Side-chain swaps in a nanobody against an SCP2 domain protein

The target is an SCP2 domain-containing protein from a Candidatus Melainabacteria bacterium, and the sequence used may be just one domain of it. The site combines a largely hydrophobic helix, a short strand, and a loop leading into the next helix.

Target sequence: MPYFTNTDELYTVMDRLWTYIKSEEEICGKLLGSKLVVRFKYKDPDGVITIDGSDGQELRFHFGDCEIQPDVEMTMKSDVAHNFWLGKEPPAVALLQGRIVSKGPVHKALALLPVIKPTFKIYPSIYEENSSKSA

Starting nanobody: QVQLVESGGGLVQAGGSLRLSCAASGSTYSIPIMGWYRQAPGKQRDFLAVIAEAGIPYYADSVKGRFTISRDNAKNTAYLQMNSLKVEDTAVYYCAARDSDSGGRAYWGQGTQVTVSS

This is the structural model for those sequences.
């Protein structure tokens, strides 16, 4: 059963998530230190989010197609992304088994995993804020 | 283009140890993802362990604590140290790898037999 019913819901949850990450000075600062641009291409529902830390100064994120060239691009079903943020989808396993398909120097993105791991604890509450029943 | 060759299989008594190696050739760069699977007679192939280029490992619950995956990036070689072996560990062990720059293409070795006798 899909965790996101449509692209708007996917983007709403991911916007809350990355806004939280950006507000966390220690996490955001380490991501900026990488100077990476990472693009996530989601399926079922479809969506694209680009995380741009290239200038080392401000973490920016874009929904949908954009002209920024990513260093690393990762393609996966949206349910795989959800399980990743729950801490239930180890990226190395997902990559080995083909649930995540990468393009570019994926080792640079994998090196950031310890940096974003503390966010796994917060993600359930971010996702549940999106509950349509709470409206 | 990438070829994986397993070695180190064989016959071992229960409680013993064995170390498998998987050498990757045909690549001029370090392979981002390397891992091990096994297939017992009459069973489906099971995931065992994976290690990324940075050396962070992940294990299936069935082998956690007994098996250790490691790698030597300079040699493009992954290792599986298997301790406290049980008869249930008898299987053909396969090395697998993913190369991110070729669209995530999977590469598989031919397998090496491990037989654990009681």
């Amino acid at each position: 059963m899909p965790y996101f019913t449509n692209t708007d819901e996917l983007y709403t949850v991911m916007d809350r998530l990355w806004t939280y990450i950006k507000s966390e000075e220690e996490i955001c600062g380490k991501l900026l230190g990488s100077k990476l641009v990472v693009r996530f291409k989601y399926k079922d529902p479809d969506g694209v989010i680009t995380i741009d830390g290239s200038d080392g100064q401000e973490l920016r994120f874009h929904f949908g197609d954009c002209e920024i060239q990513p260093d690393v691009e990762m393609t996966m079903k949206s349910d795989v992304a959800h399980n990743f943020w729950l801490g239930k989808e180890p990226p190395a396993v997902a990559l080995l088994q083909g649930r995540i398909v990468s393009k570019g120097p994926v080792h640079k993105a994998l090196a950031l995993l310890p940096v974003i791991k503390p966010t796994f604890k917060i993600y359930p509450s971010i996702y549940e804020e999106n509950s349509s029943k709470s409206a | 283009q990438v070829q994986l060759v397993e070695s180190g299989g064989g016959l071992v008594q229960a409680g013993g140890s064995l170390r498998l190696s998987c050498a990757a050739s045909g690549s001029t760069y370090s392979i981002p993802i390397m891992g091990w699977y096994r297939q017992a007679p009459g069973k489906q192939r099971d995931f065992l362990a994976v290690i990324a280029e940075a050396g962070i490992p992940y294990y299936a619950d069935s082998v956690k604590g007994r098996f250790t995956i490691s790698r030597d990036n300079a040699k493009n070689t992954a290792y599986l140290q298997m301790n406290s072996l049980k008869v249930e560990d008898t299987a053909v062990y396969y090395c697998a790898a993913r190369d991110s720059d070729s669209g995530g293409r999977a590469y598989w070795g031919q397998g090496t037999q491990v037989t654990v006798s009681s």

All structures and outcomes here come from computational predictions of the interface, not from measurements. Numbering is sequential along each chain, with no antibody scheme applied.

At the start, the nanobody's Ile33 (CDR1), Tyr37 and Phe47 (framework) and Val50 (CDR2) surround target Leu96, while its Arg98 (CDR3) hydrogen bonds to the backbone of target Leu95 and Leu96. Each variant is compared with the parent sequence, meaning the best design up to that point.

Ile33Ser/Arg98His/Asp101Lys/Gly104Asn is predicted to be strongly deleterious. The variant cannot be placed reliably on the target. In the parent, Ile33 covers target Ala92, Leu95 and Leu96, and Arg98 reaches that helix's backbone, whereas the other two CDR3 residues only graze the target. Losing a hydrophobic side chain and a long hydrogen bond donor together is a plausible cause, though no swap is isolated.

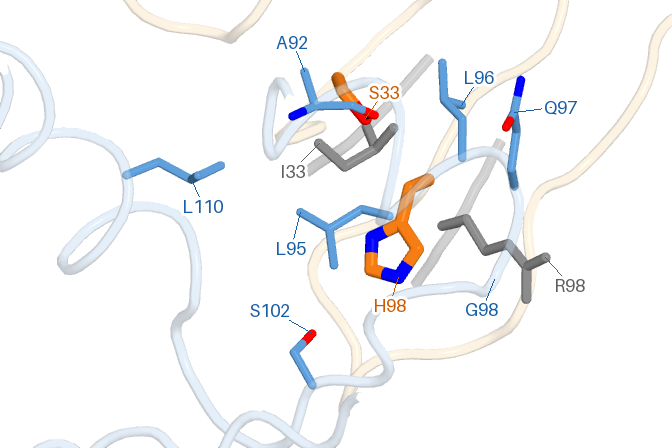
Ile33Ser and Arg98His near target Ala92, Leu95 and Leu96, with old side chains gray, new ones orange and target residues blue. The close-ups each come from a single predicted structure, whose polar contacts are dashed; only those that persist from model to model count as bonds in the text.

Ser100Phe, in CDR3, is predicted to be neutral. The serine hydrogen bonds to the backbone of target Gly104 and touches Val106. Phenylalanine gives up that bond and lies against target Leu95, Ser102 and Val106, so the added packing may simply offset the polar loss. The parent stays.

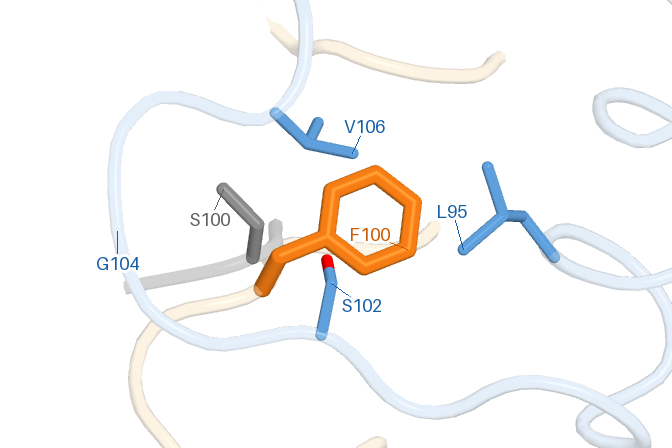
Ser100Phe beside target Leu95, Ser102, Gly104 and Val106.

Gly35Trp/Glu53Tyr/Tyr58Val/Ser100Val is computed to be highly unfavorable. No dependable complex emerges. The swaps alter CDR2 contacts, Glu53 with target His107 and Tyr58 with target Pro90 and Val93, and remove Ser100's hydroxyl. Gly35 sits at the edge of target Leu96, where a tryptophan could crowd the interface, but blame cannot be assigned among the four.

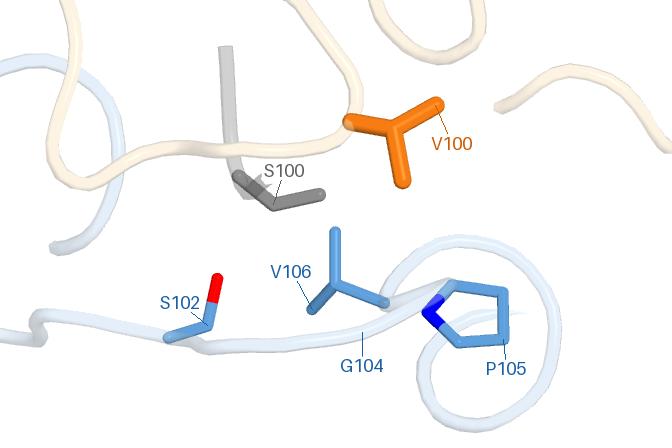
Ser100Val with target Ser102, Gly104, Pro105 and Val106.

With Gly103Tyr, predicted binding is essentially unchanged. This CDR3 glycine brushes target Val101 and Ser102, and the tyrosine finds no lasting contact. The ring seems to be accommodated without being used, and the swap is not kept.

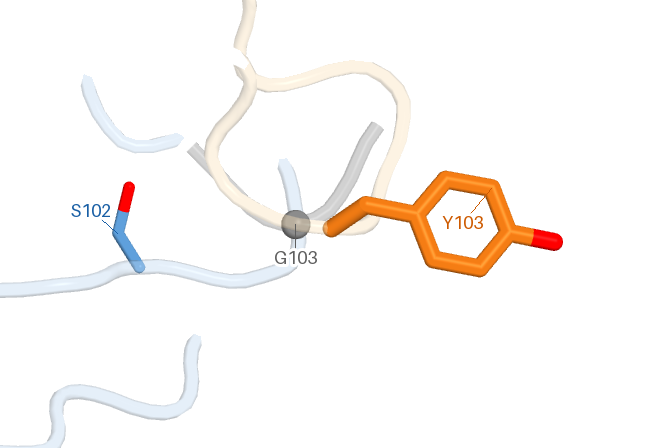
Gly103Tyr near target Ser102.

Ala96Phe is predicted to diminish binding sharply. The nanobody's alanine, at the base of CDR3, only just reaches target Leu96, and with phenylalanine there the modelled pose becomes unreliable. Although a ring suits leucine chemically, there is probably too little room for one here.

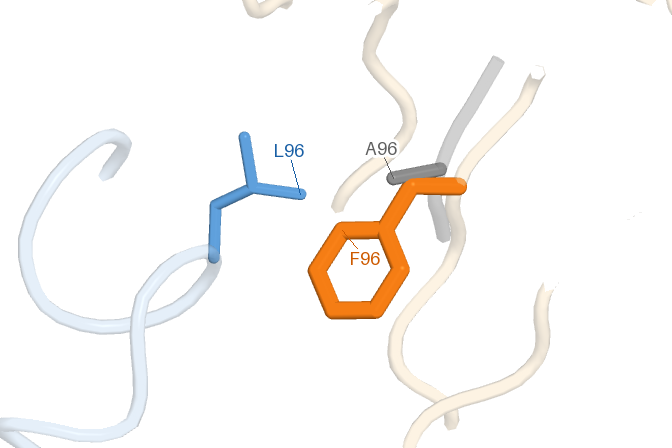
Ala96Phe next to target Leu96.

Tyr58Asn is predicted to be beneficial. Both residues rest against target Pro90 and Val93, so the contacts do not explain the gain, beyond showing that an aromatic ring is not needed to reach them. Asn58 joins the parent sequence.

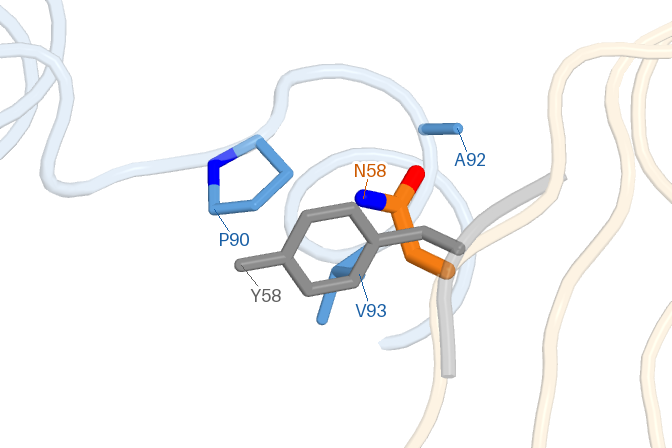
Tyr58Asn with target Pro90, Ala92 and Val93.

Pro32Ala/Ile33Val/Gly35Arg/Asp101Gly is computed to be very unfavorable. It yields no trustworthy pose. The first two swaps trim CDR1 side chains that meet target Val106 and the helix, and Gly101 could loosen CDR3. Arg35 puts bulk and charge beside target Leu96, making this another unsuccessful variant with a large residue replacing Gly35.

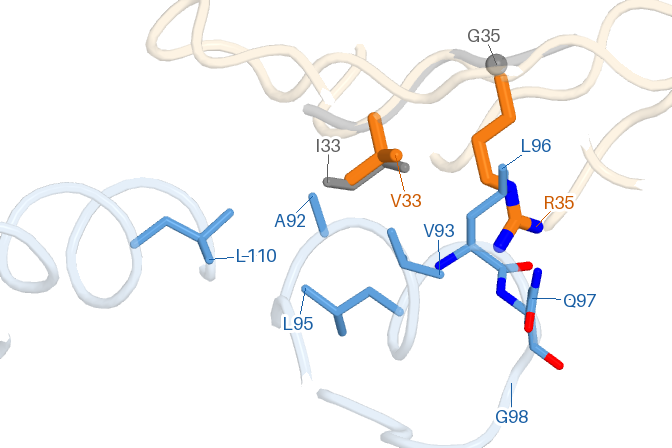
Ile33Val and Gly35Arg, laid onto the earlier design's pose, near target Ala92, Leu95 and Leu96.

Pro32Ala/Ile33Val/Gly103Thr is predicted to boost binding. Ala32 keeps only a faint touch on target Val106, while Val33 preserves the isoleucine's contacts with target Ala92, Leu95 and Leu96. Thr103, where glycine hardly engaged, now leans on target Leu95 and Ser102 and forms hydrogen bonds to the latter's backbone, including a main-chain pairing. The nanobody's Ser100 and Asp101 also gain backbone hydrogen bonds with target Val106 and Gly104, respectively.

CDR3 thus appears to line up along the target's strand and loop, an arrangement that a β-branched threonine could encourage, although its effect is not isolated. All three swaps carry forward. Since both CDR1 swaps are tolerated here, suspicion for the previous variant shifts to Gly35Arg or Asp101Gly.

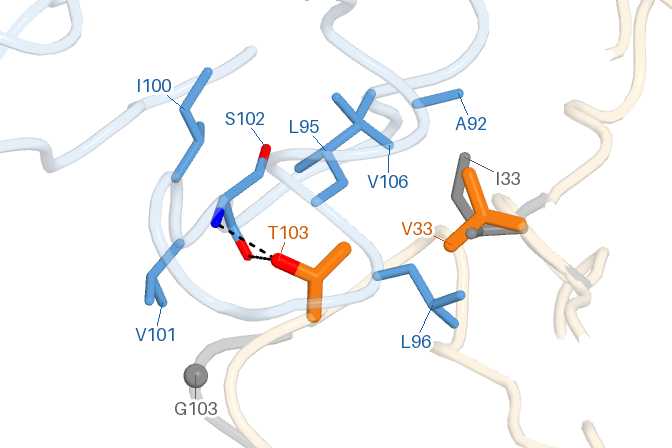
Ile33Val and Gly103Thr with target Ala92, Leu95, Leu96 and Ser102.

Arg98Phe/Ser100Ala/Ser102Gly/Thr103Ser is predicted to be deleterious. Phe98 touches target Leu95, Leu96 and Val106 but cannot make arginine's hydrogen bonds. The other three new residues hold no stable contact, so the parent's bonds to target Ser102, Val106 and His107 disappear. The nanobody shifts, picking up Ala32 against target His107 and a Tyr37 hydrogen bond to target Gln97, while Val33 leaves target Leu95 and Tyr37 and Phe47 leave target Leu96. The new contacts apparently cannot replace the network that positioned CDR3.

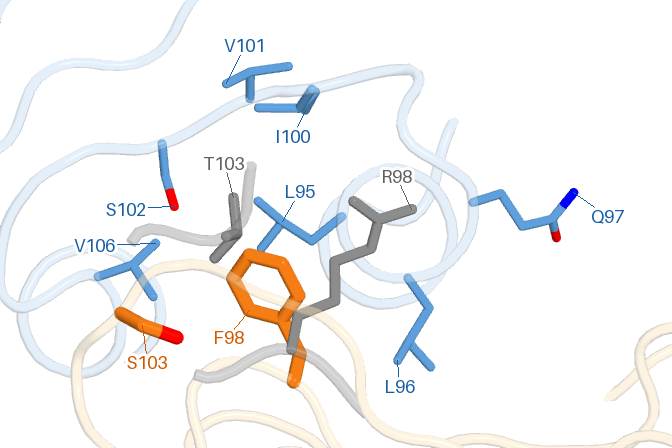
Arg98Phe and Thr103Ser near target Leu95, Leu96, Ser102 and Val106.

For Ala52Pro/Ala97Pro/Ser100Arg/Thr103Val, the computed result is severely unfavorable. The binding mode is left uncertain. The two alanines lie just within reach of target Ala92 and Leu96, respectively, and prolines could distort the backbone supporting CDR2 and CDR3. The other swaps remove hydroxyls from residues that hydrogen bond to target His107 and Ser102. Any of these might contribute.

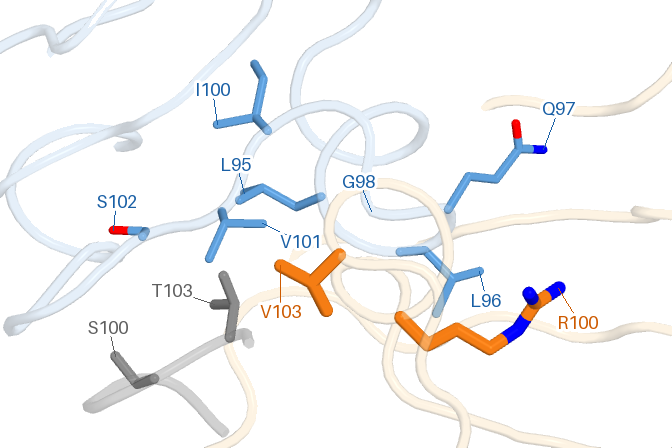
Thr103Val and Ser100Arg, laid onto the earlier design's pose, near target Leu95, Val101 and Ser102.

Ser100Val/Asp101Leu/Ser102Asp/Ala106Leu, all in CDR3, is computed to be favorable. Val100 trades serine's hydrogen bond to target His107 for packing against Pro105 and His107, retaining the backbone bond to target Val106. Leu101 likewise keeps the backbone bond to target Gly104 and adds contact with Pro105. Asp102 settles against target Lys103, which serine only skimmed, and Leu106 comes just close enough to brush target Leu96. The nanobody's Tyr29 also gains contact with target His107, and its Arg98 with target Leu95.

A reasonable reading is that nonpolar side chains now cover the target's proline while the backbone pairing survives, though the credit belongs to the set. This becomes the parent sequence, and it shows that Val100, present in an earlier unsuccessful combination, is acceptable in this background.

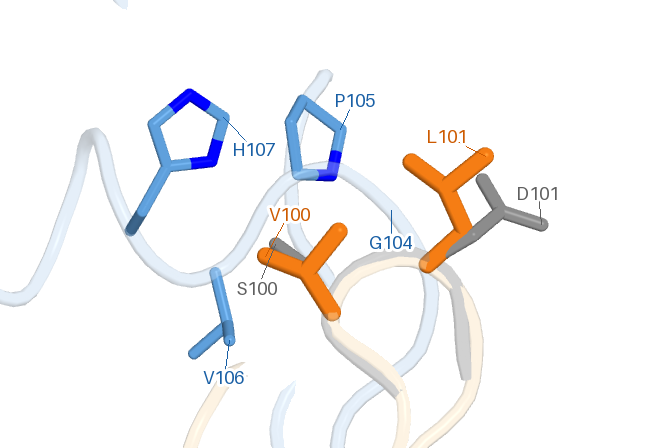
Ser100Val and Asp101Leu along target Gly104, Pro105, Val106 and His107.

Val50Tyr is predicted to diminish binding greatly. The valine contacts target Ala92, Val93 and Leu96, whereas tyrosine misses Leu96. The nanobody's Val33, Asn58 and Asp102 also lose their hold on target Leu95, Pro90 and Lys103, respectively. Such scattered losses suggest that the larger side chain wedges the two proteins apart.

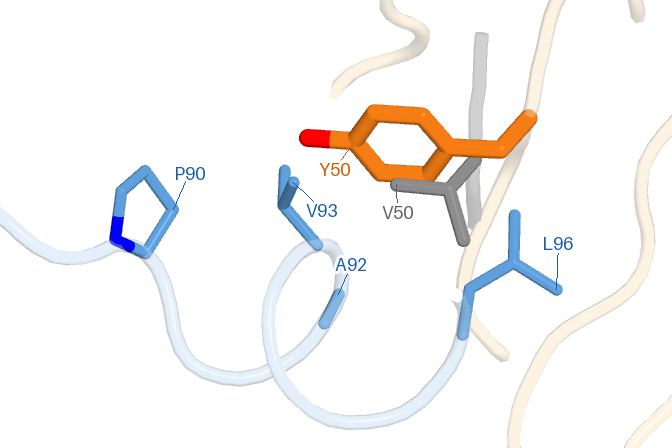
Val50Tyr with target Pro90, Ala92, Val93 and Leu96.

Val50Leu/Val100Ser/Leu101His/Gly104Val is predicted to be deleterious. Leu50 keeps valine's helix contacts. Ser100 retains its backbone bond but no longer covers target Pro105 and His107, while His101 keeps its own bond and lies against target Gly104 and Pro105. Val104 makes firmer contact with target Val101 than glycine did. Elsewhere, Tyr29, Val33 and Asn58 part from target His107, Leu95 and Pro90, respectively. The last two losses also occur with Tyr50, hinting that even modest extra bulk there disturbs the fit, but the reduced packing at position 100 could matter too.

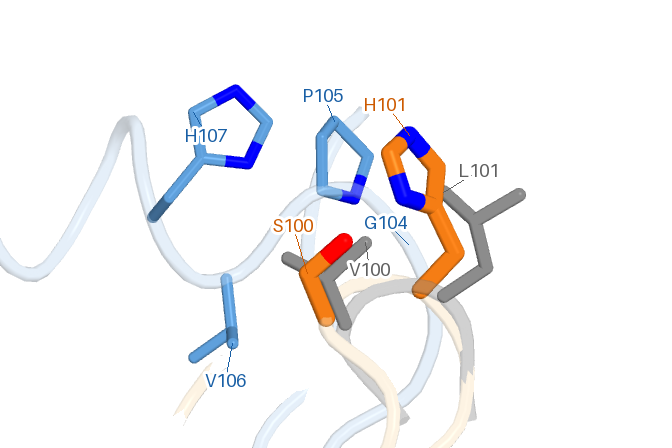
Leu101His and Val100Ser along target Gly104, Pro105, Val106 and His107.

Asp102Val is computed to be strongly unfavorable. The aspartate's contact with target Lys103 vanishes, and valine finds no consistent partner. Leu101 gains a contact with target Gly104, but Val100 loses its backbone bond to target Val106, Tyr29 leaves target His107, and Arg98 loses its packing against target Leu95. An acid plausibly suits the nearby lysine, though no salt bridge is evident and serine served in earlier parents. The wider damage suggests that valine also upsets the shape of CDR3.

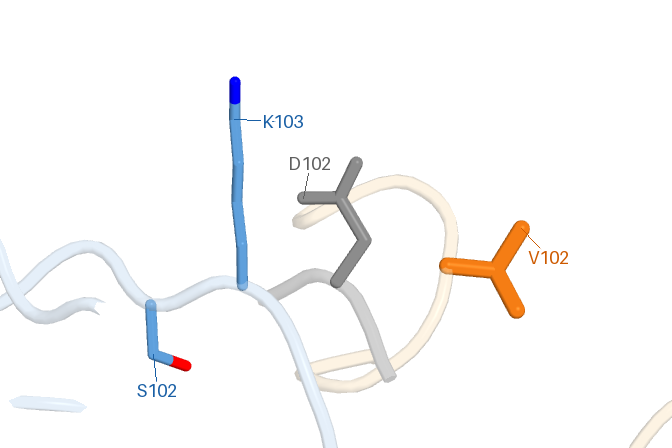
Asp102Val beside target Ser102 and Lys103.

Val50Trp/Ala97Val/Thr103His is predicted to be highly deleterious. No convincing complex is modelled. Trp50 places a large ring where valine fits against the target helix and tyrosine already fared badly. Val97 adds bulk near target Leu96, and His103 replaces the threonine that engages target Leu95 and Ser102. Crowding at position 50 is a likely contributor, but the others cannot be excluded.

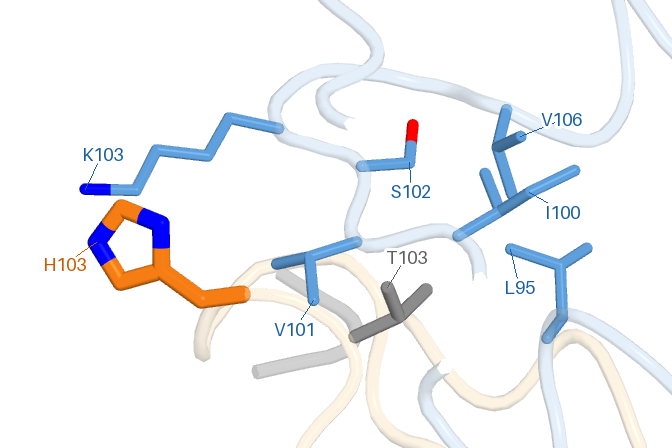
Thr103His, laid onto the earlier design's pose, near target Leu95, Ser102 and Lys103.

The best design overall is Pro32Ala/Ile33Val/Tyr58Asn/Ser100Val/Asp101Leu/Ser102Asp/Gly103Thr/Ala106Leu. It has a confidently modelled interface and is predicted to bind far better than the starting nanobody.

Final nanobody: QVQLVESGGGLVQAGGSLRLSCAASGSTYSIAVMGWYRQAPGKQRDFLAVIAEAGIPNYADSVKGRFTISRDNAKNTAYLQMNSLKVEDTAVYYCAARDVLDTGRLYWGQGTQVTVSS

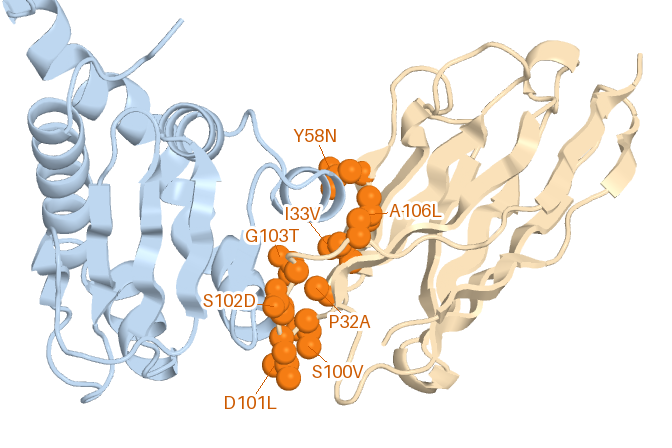
The whole final complex, with the target pale blue, the nanobody pale orange and side chains that differ from the start as orange spheres.

For this target, the predictions favor a close hydrophobic fit around its Ala92, Val93, Leu95 and Leu96. The nanobody supplies this with compact Val33 and Val50 alongside framework Tyr37 and Phe47, with Arg98 hydrogen bonding to the helix backbone. At position 58, next to target Pro90, asparagine is preferred to tyrosine.

Along the target's strand and loop, they favor a CDR3 that pairs with the backbone of target Ser102, Gly104 and Val106. The preferred set, arrived at through combined swaps, has nonpolar Val100 and Leu101 over target Pro105, Asp102 beside target Lys103, and Thr103 between target Leu95 and Ser102.

The predictions argue against aromatic bulk at nanobody positions 50 and 96 and against valine at 102. Less certainly, because they appear only in combinations, they also disfavor large residues at 35, prolines at 52 and 97, and replacing Arg98. Rings at 100 or 103, tried alone, bring no predicted gain.